Designing a minibinder against a Planctomycetota sulfotransferase

The target was a sulfotransferase family protein from Planctomycetota, possibly just one domain of it. Its site combined several helices with nearby loops, mixing greasy and charged side chains.

Target sequence: MIVVVSGLPRSGTSLMMQMQEAGGLPVLTDNKRKADVHNPRGYYEYETVKRLASDNTWLPEAEGTAVKIVSLLLYELPDDLDYHVIFMRRRLAEVLRSQHRMLAAQSMDGPDDDAMRQHFERHLTELGQWAAVKQNIHWLDVDFQEVITTPSPISQRISQFLGLQLDEQSMAASVHPLLHRQVVEHNNGP

Starting minibinder, 65 residues: MKIKLTKEQAERFAESSKRAKKFLEKYMKFNEKTDEYYIPEEAEEKAAADSLFALLFIIMLQLDN

Computed backbone of the complex, before any changes:
Amino acid sequence: MIVVVSGLPRSGTSLMMQMQEAGGLPVLTDNKRKADVHNPRGYYEYETVKRLASDNTWLPEAEGTAVKIVSLLLYELPDDLDYHVIFMRRRLAEVLRSQHRMLAAQSMDGPDDDAMRQHFERHLTELGQWAAVKQNIHWLDVDFQEVITTPSPISQRISQFLGLQLDEQSMAASVHPLLHRQVVEHNNGP
Amino acid sequence: MKIKLTKEQAERFAESSKRAKKFLEKYMKFNEKTDEYYIPEEAEEKAAADSLFALLFIIMLQLDN
Repeated sequence: MIVVVSGLPRSGTSLMMQMQEAGGLPVLTDNKRKADVHNPRGYYEYETVKRLASDNTWLPEAEGTAVKIVSLLLYELPDDLDYHVIFMRRRLAEVLRSQHRMLAAQSMDGPDDDAMRQHFERHLTELGQWAAVKQNIHWLDVDFQEVITTPSPISQRISQFLGLQLDEQSMAASVHPLLHRQVVEHNNGP
Repeated sequence: MKIKLTKEQAERFAESSKRAKKFLEKYMKFNEKTDEYYIPEEAEEKAAADSLFALLFIIMLQLDN
């Protein structure tokens, strides 16, 4: 079983990777992308994922780990391995706001928010339909706000979904210290 | 639309996602003077209407610049 933490960029995928690690699940990461103001505890990325369309031969080595693979790249997963996808859901207005902050730092302009919302809604709908017919993909939607407000019940649902005896108390504790620290440091963070 | 990709970013874009590769091939052109890929003016409206357009931003947010 390969655990895949997925979602749109800025939907809480790094937080979920932190929760998996705190629960005792090995995480597949290479520390290539350094922590910054947008992810103070790091991005939890594995650089090889960024070449998934051209090289998927490493995926059998991800057995028994959690790996972060954003929503678009789920289409590149081969049919001959078993995946448990934890898919992060976040309000699109919040996702877009966070993405705009990152794009502004890169001096890039994008389409307006209404166009982006429509494209993301279509993408998420099509992806869900694609995943629903895959026999090798198990899927759990996890709401970002629910993680923030009720991390213990969410941690229990994740352990049950994975069929693993994760340290649910450590998973829940990893949410509160990170969010408390970020809120205090940013004061009025978007 | 002010989306630009360096040659290196375009290569990583195509290596990560077949859908992203199709978008690059369909809508973007290479400017030899700036060494960058861009969306030409005549393609901007069609590119912005394509459902794959949002996926460009997904990949760019993953790229470490």

The binder's fourth helix lay against the target's Pro9, Leu72, Met116, His119 and Phe120, while an earlier stretch met the target's Lys50 to Ser54, Tyr75 and Glu76. All structures and binding outcomes here were computed, and none was measured. Each variant was made from the current lead, initially the starting design, and compared with it.

1. We begin with binder phenylalanine 53 to leucine and phenylalanine 57 to glutamate. Both rings touched the target's Pro111, and the second also reached Leu103, Asp109 and Gly110. The pair was expected to hurt binding and was dropped. No reliable pose emerged. Perhaps a carboxylate was unwelcome beside the target's Asp109, though either replacement could have been responsible.

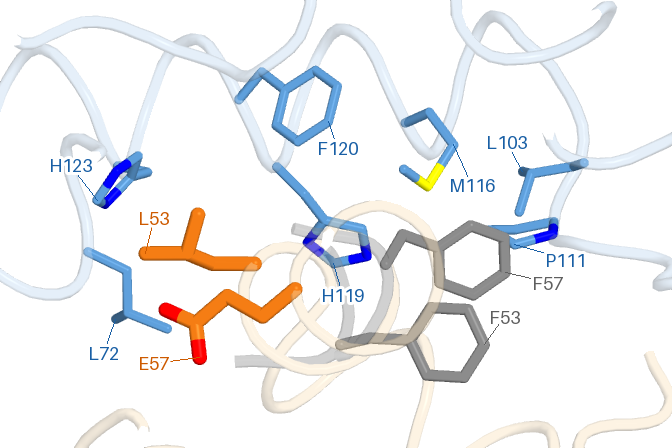
Phenylalanine 53 to leucine and phenylalanine 57 to glutamate, overlaid on the earlier pose near target Leu103 and Pro111, with old side chains gray, new ones orange and target residues blue. Dashes in these pictures mark polar contacts in a single prediction; a bond that most other predictions lack is treated as absent in the text.

2. Next came methionine 1 to histidine, at a tip of the binder with no steady hold on the target. This was expected to help, and it became the current lead. His1 rested against the target's Pro111, suggesting that a flat ring had found useful surface on the proline.

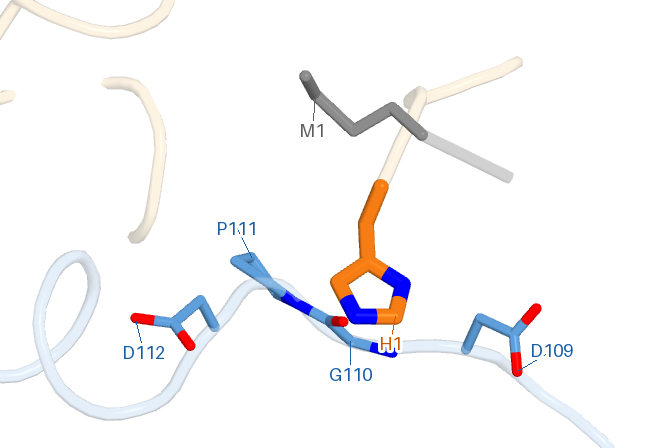
Methionine 1 to histidine, with target Asp109, Gly110, Pro111 and Asp112.

3. This variant combined lysine 18 to arginine with isoleucine 58 to serine. The lysine met the target's Glu76, and the isoleucine touched its Leu8, Pro9 and Phe120. Predicted binding was about unchanged, so the current lead stayed. Arg18 added a salt bridge to target Glu76, while Ser58 traded Leu8 and Phe120 for a hydrogen bond to Gln99. Polar gains may have offset the lost greasy contact.

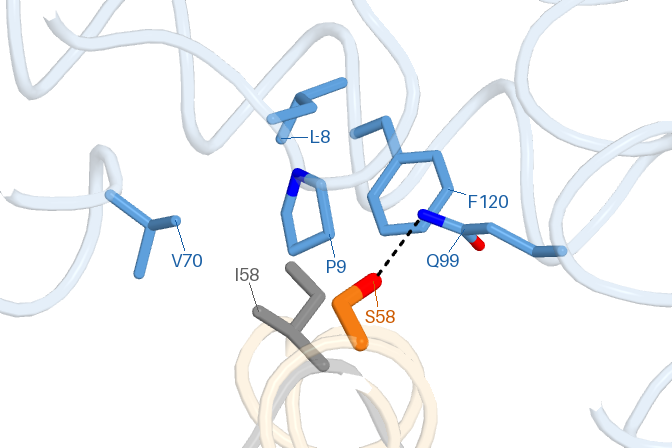
Isoleucine 58 to serine, with target Leu8, Pro9, Gln99 and Phe120.

4. Now consider arginine 19 to tyrosine, where the binder's arginine lay along the target's Leu72 and Tyr75. The replacement was expected to hurt badly and was discarded. The model could not place the binder with confidence. A rigid ring may have been a poor substitute for a flexible, positive side chain near the target's Glu76.

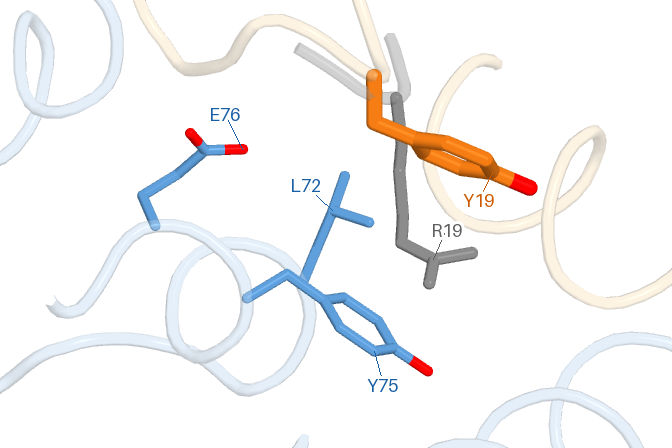
Arginine 19 to tyrosine, overlaid on the earlier pose beside target Leu72, Tyr75 and Glu76.

5. Aspartate 50 to glutamate came with alanine 54 to valine. The aspartate's backbone hydrogen-bonded to the target's His119, and the alanine sat against its Met116, His119 and Phe120. Together they were expected to hurt greatly, and neither was kept. The binding arrangement became uncertain. Branched valine might have crowded a snug spot, or glutamate might have disturbed the loop entering the fourth helix.

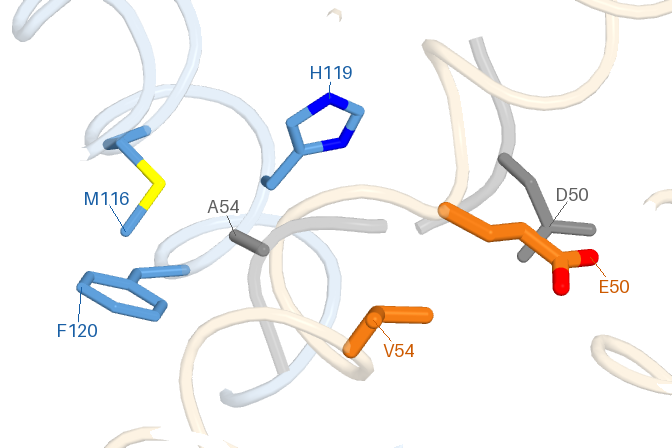
Aspartate 50 to glutamate and alanine 54 to valine, overlaid on the earlier pose by target Met116, His119 and Phe120.

6. At that same alanine, facing the target's Met116, His119 and Phe120, came alanine 54 to arginine. It was expected to hurt, leaving the current lead in place. The binder shifted, Arg54 kept only Met116 of those partners, and contacts elsewhere with the target's Leu72, Met108 and Phe120 disappeared. There was probably little room here beyond a methyl group.

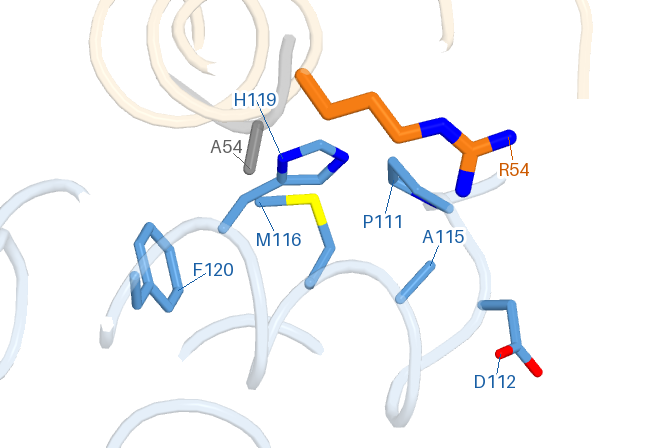
Alanine 54 to arginine, with target Pro111, Met116, His119 and Phe120.

7. Take serine 16 to leucine, at the end of the binder's first helix, where the serine touched the target's Lys50. This was expected to hurt severely and was set aside. No dependable pose was found. A small residue may have been needed to let the two backbones approach closely.

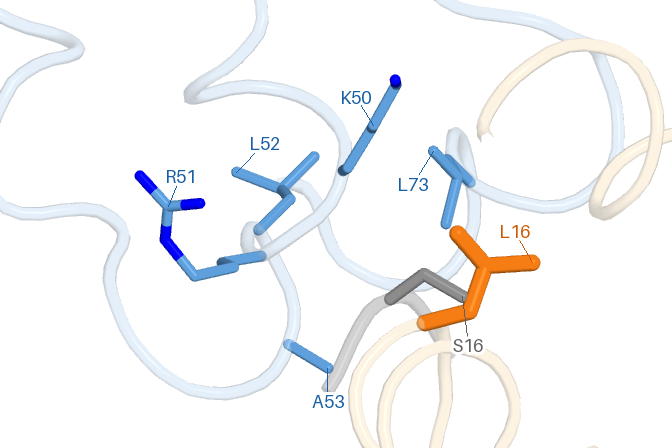
Serine 16 to leucine, with target Lys50 to Ala53 and Leu73.

8. Arginine 19 to asparagine was paired with aspartate 50 to glutamate. The arginine touched the target's Leu72 and Tyr75, and the aspartate's backbone bonded to its His119. The pair was expected to hurt a great deal and went no further. The binder's placement was again unresolved. Asparagine lacked arginine's reach and charge, but the glutamate, never tested alone, could also have contributed.

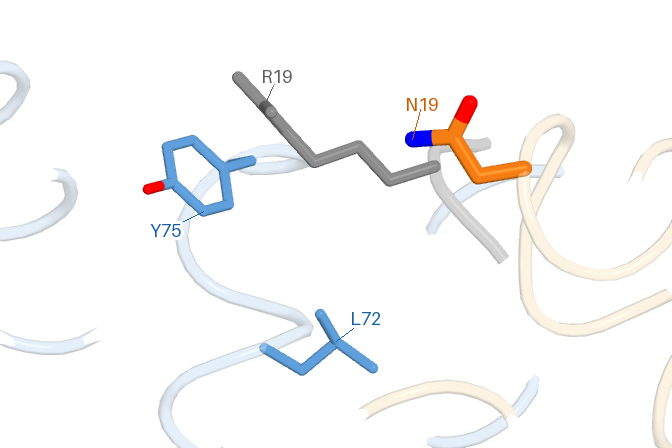
Arginine 19 to asparagine, with target Leu72 and Tyr75.

9. In the fourth helix, leucine 55 to valine accompanied isoleucine 58 to arginine. The leucine touched the target's Leu72 and His123, and the isoleucine its Leu8, Pro9 and Phe120. These were expected to help, and both entered the current lead. Val55 added target Phe120, Arg58 lay along Gln99, Met116 and Phe120, and the binder's Ile59 took over Pro9. Arginine's greasy stem and polar tip plausibly suited this mixed surface, although its share of the gain was not isolated.

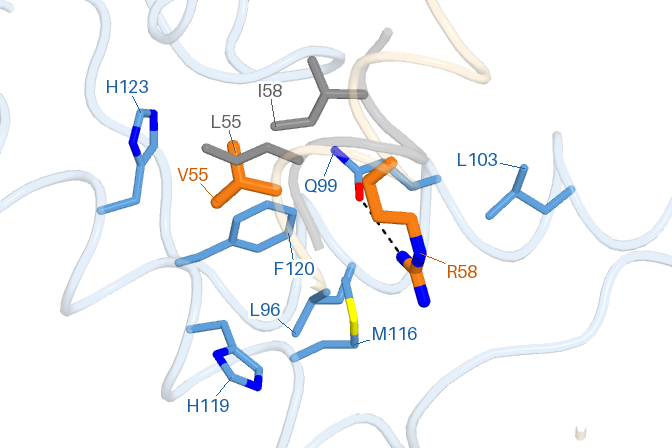
Leucine 55 to valine and isoleucine 58 to arginine, with target Gln99, Met116, Phe120 and His123.

10. We turn to isoleucine 3 to methionine and leucine 56 to asparagine. The isoleucine only grazed the target's Asp109, and the leucine had no consistent partner. The combination was expected to help and was carried forward. Met3 lay against target Asp109 and Gly110, bonding to Asp109 through its backbone, and Asn56 met Leu72. The binder's Ser51 also gained a hydrogen bond to target His119. These additions apparently outweighed several lost contacts.

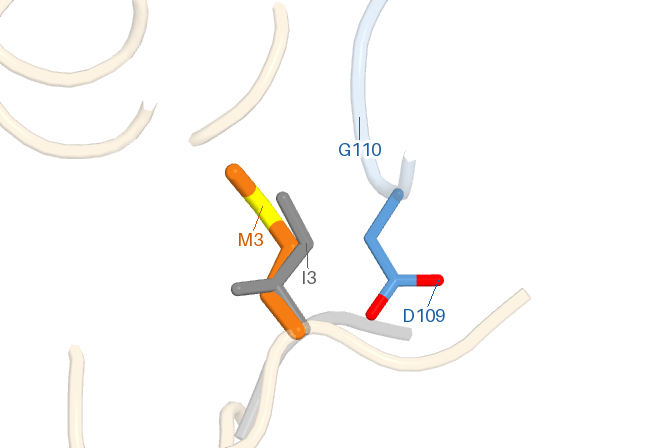
Isoleucine 3 to methionine, with target Asp109 and Gly110.

11. Then came lysine 18 to tyrosine. The lysine lay against the target's Glu76 and hydrogen-bonded to it through the backbone. The replacement was expected to hurt sharply and was not retained. Tyr18 preserved that bond but lost the close side-chain contact, and the binder's Asn65 lost hold of target Met102 and Leu103. A flexible, positive residue probably suited the glutamate better.

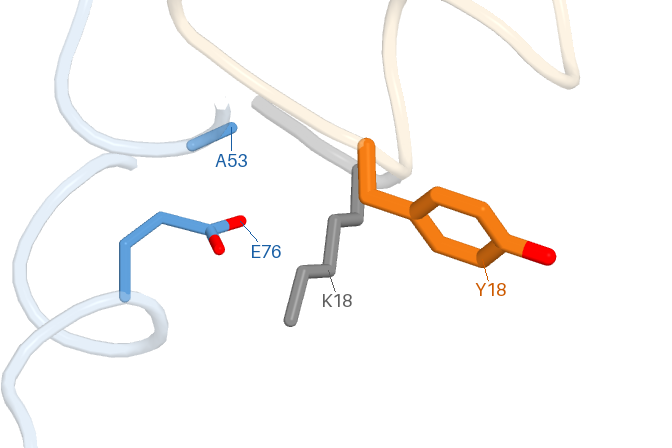
Lysine 18 to tyrosine, with target Ala53 and Glu76.

12. Glutamate 15 to lysine was joined by isoleucine 59 to leucine. The glutamate touched the target's Arg51 and Ser54 and made backbone bonds to Leu52 through Ser54; the isoleucine met its Pro9, Leu72 and Phe120. This variant was expected to hurt heavily, so the current lead stood. Leu59 kept the same partners, whereas Lys15 lost the bond to target Leu52. Positive charge near the target's Arg51 was a possible cause, but the replacements were not separated.

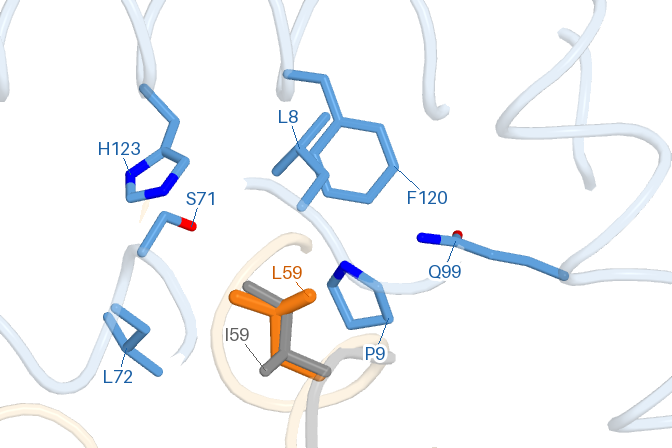
Isoleucine 59 to leucine, with target Pro9, Leu72 and Phe120.

13. Here we had serine 16 to arginine and isoleucine 59 to valine. The serine shared backbone hydrogen bonds with the target's Lys50 and Ala53, and the isoleucine touched its Pro9, Leu72 and Phe120. The two were expected to hurt and were left behind. Arg16 lost those bonds and brought like charge near target Lys50, while Val59 exchanged Phe120 for Val70. The binder's Glu15 also lost backbone bonds, consistent with bulk at position 16 parting the chains.

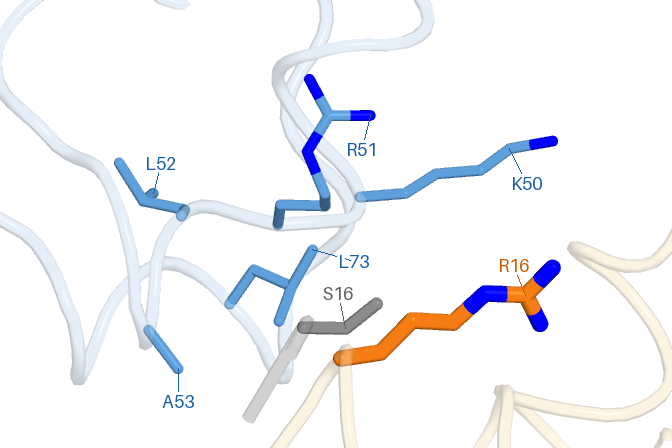
Serine 16 to arginine, with target Lys50 to Ala53 and Leu73.

14. Lysine 18 to isoleucine went with arginine 58 to tyrosine. The lysine met the target's Glu76; the arginine hydrogen-bonded to its Gln99 and touched Met108, Met116 and Phe120. The pair was expected to hurt, and the current lead held. Ile18 still contacted target Glu76, but Tyr58 left Gln99 and Phe120 for Leu103, Gly110 and Pro111. The lost hydrogen bond or either lost positive charge might have mattered.

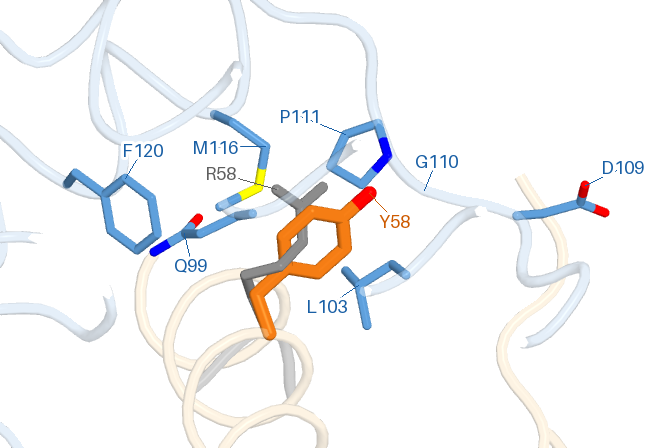
Arginine 58 to tyrosine, with target Gln99, Leu103, Pro111, Met116 and Phe120.

15. Arginine 58 to tryptophan was tried with leucine 63 to methionine. The arginine spanned the target's Gln99, Met108, Met116 and Phe120, while the leucine touched Val70 and bonded through its backbone to Lys50. These were expected to hurt and were not adopted. Yet Trp58 kept the bond to target Gln99 and touched more surface, and Met63 added Leu73. Those contacts did not explain the result, though the missing positive charge may have counted.

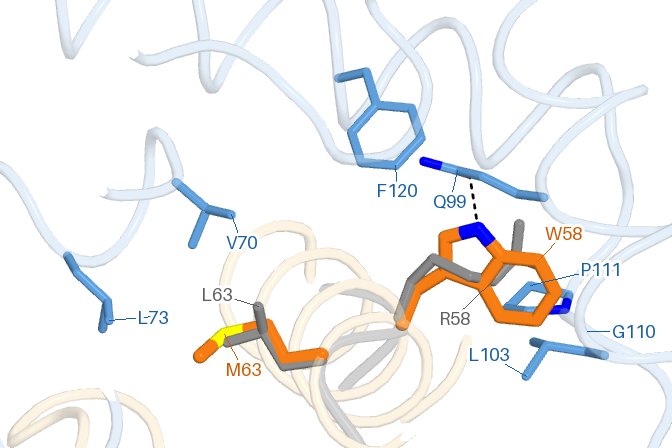
Arginine 58 to tryptophan and leucine 63 to methionine, with target Val70, Leu73, Gln99 and Phe120.

16. Another variant carried alanine 48 to histidine and phenylalanine 57 to tryptophan. The alanine merely brushed the target's Pro111 and His119, and the phenylalanine by then had no steady contact. The pair was expected to help and became the current lead. His48 settled against target Gly110 and Pro111, with a backbone bond to His119, while Trp57 hydrogen-bonded to the backbone of Asp109. Rings bearing hydrogen-bond donors seemed to suit this loop, though neither was tested alone.

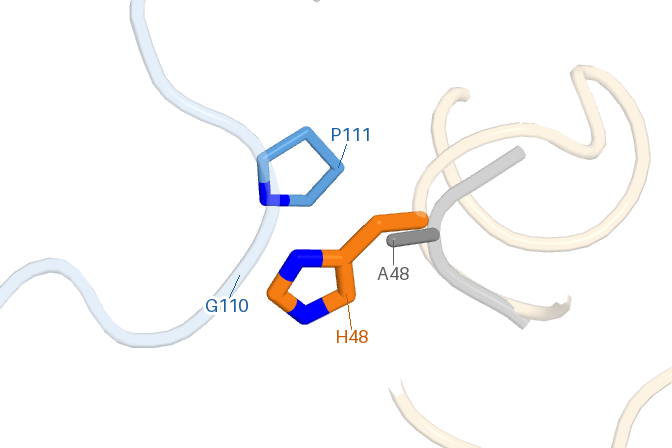
Alanine 48 to histidine, with target Gly110 and Pro111.

That variant was the best overall, with a confidently modelled interface and far better predicted binding than the start. It carried His1, Met3, His48, Val55, Asn56, Trp57 and Arg58, although His1 no longer made steady contact.

Final sequence: HKMKLTKEQAERFAESSKRAKKFLEKYMKFNEKTDEYYIPEEAEEKAHADSLFAVNWRIMLQLDN

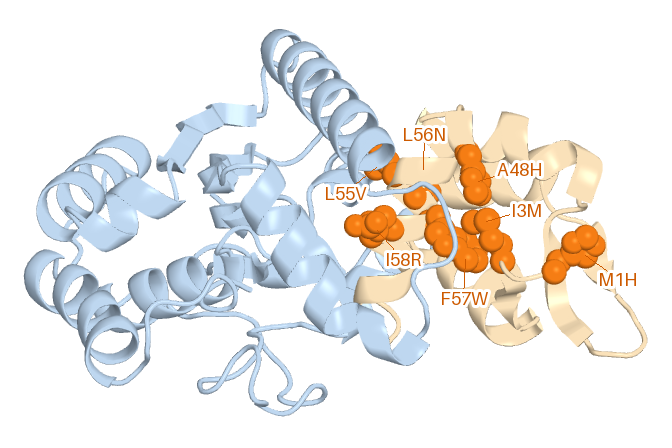
The whole final complex, with the target pale blue, the binder pale orange and side chains that differ from the start as orange spheres.

So what did this target want? The predictions favored a helix with compact greasy residues, Ala54, Val55 and Ile59, across the target's Pro9, Leu72, Met116, His119, Phe120 and His123. Beside them, binder Arg58 hydrogen-bonded to target Gln99 and, in the final model, formed a salt bridge with Asp113. Binder Met3, His48 and Trp57 held the target's Asp109 to Pro111 loop, though each arrived with a companion replacement.

At the other patch, the predictions favored Glu15 and a small Ser16 for backbone pairing with the target's Lys50 to Ser54, and long positive residues at binder positions 18 and 19 by the target's Leu72, Tyr75 and Glu76. They argued most directly against bulk at binder positions 16 and 54 and tyrosine at 18 or 19. Less certainly, since these came in pairs, they disfavored positive charge near the target's Lys50 and Arg51, glutamate at binder positions 50 and 57, and aromatic rings in place of Arg58.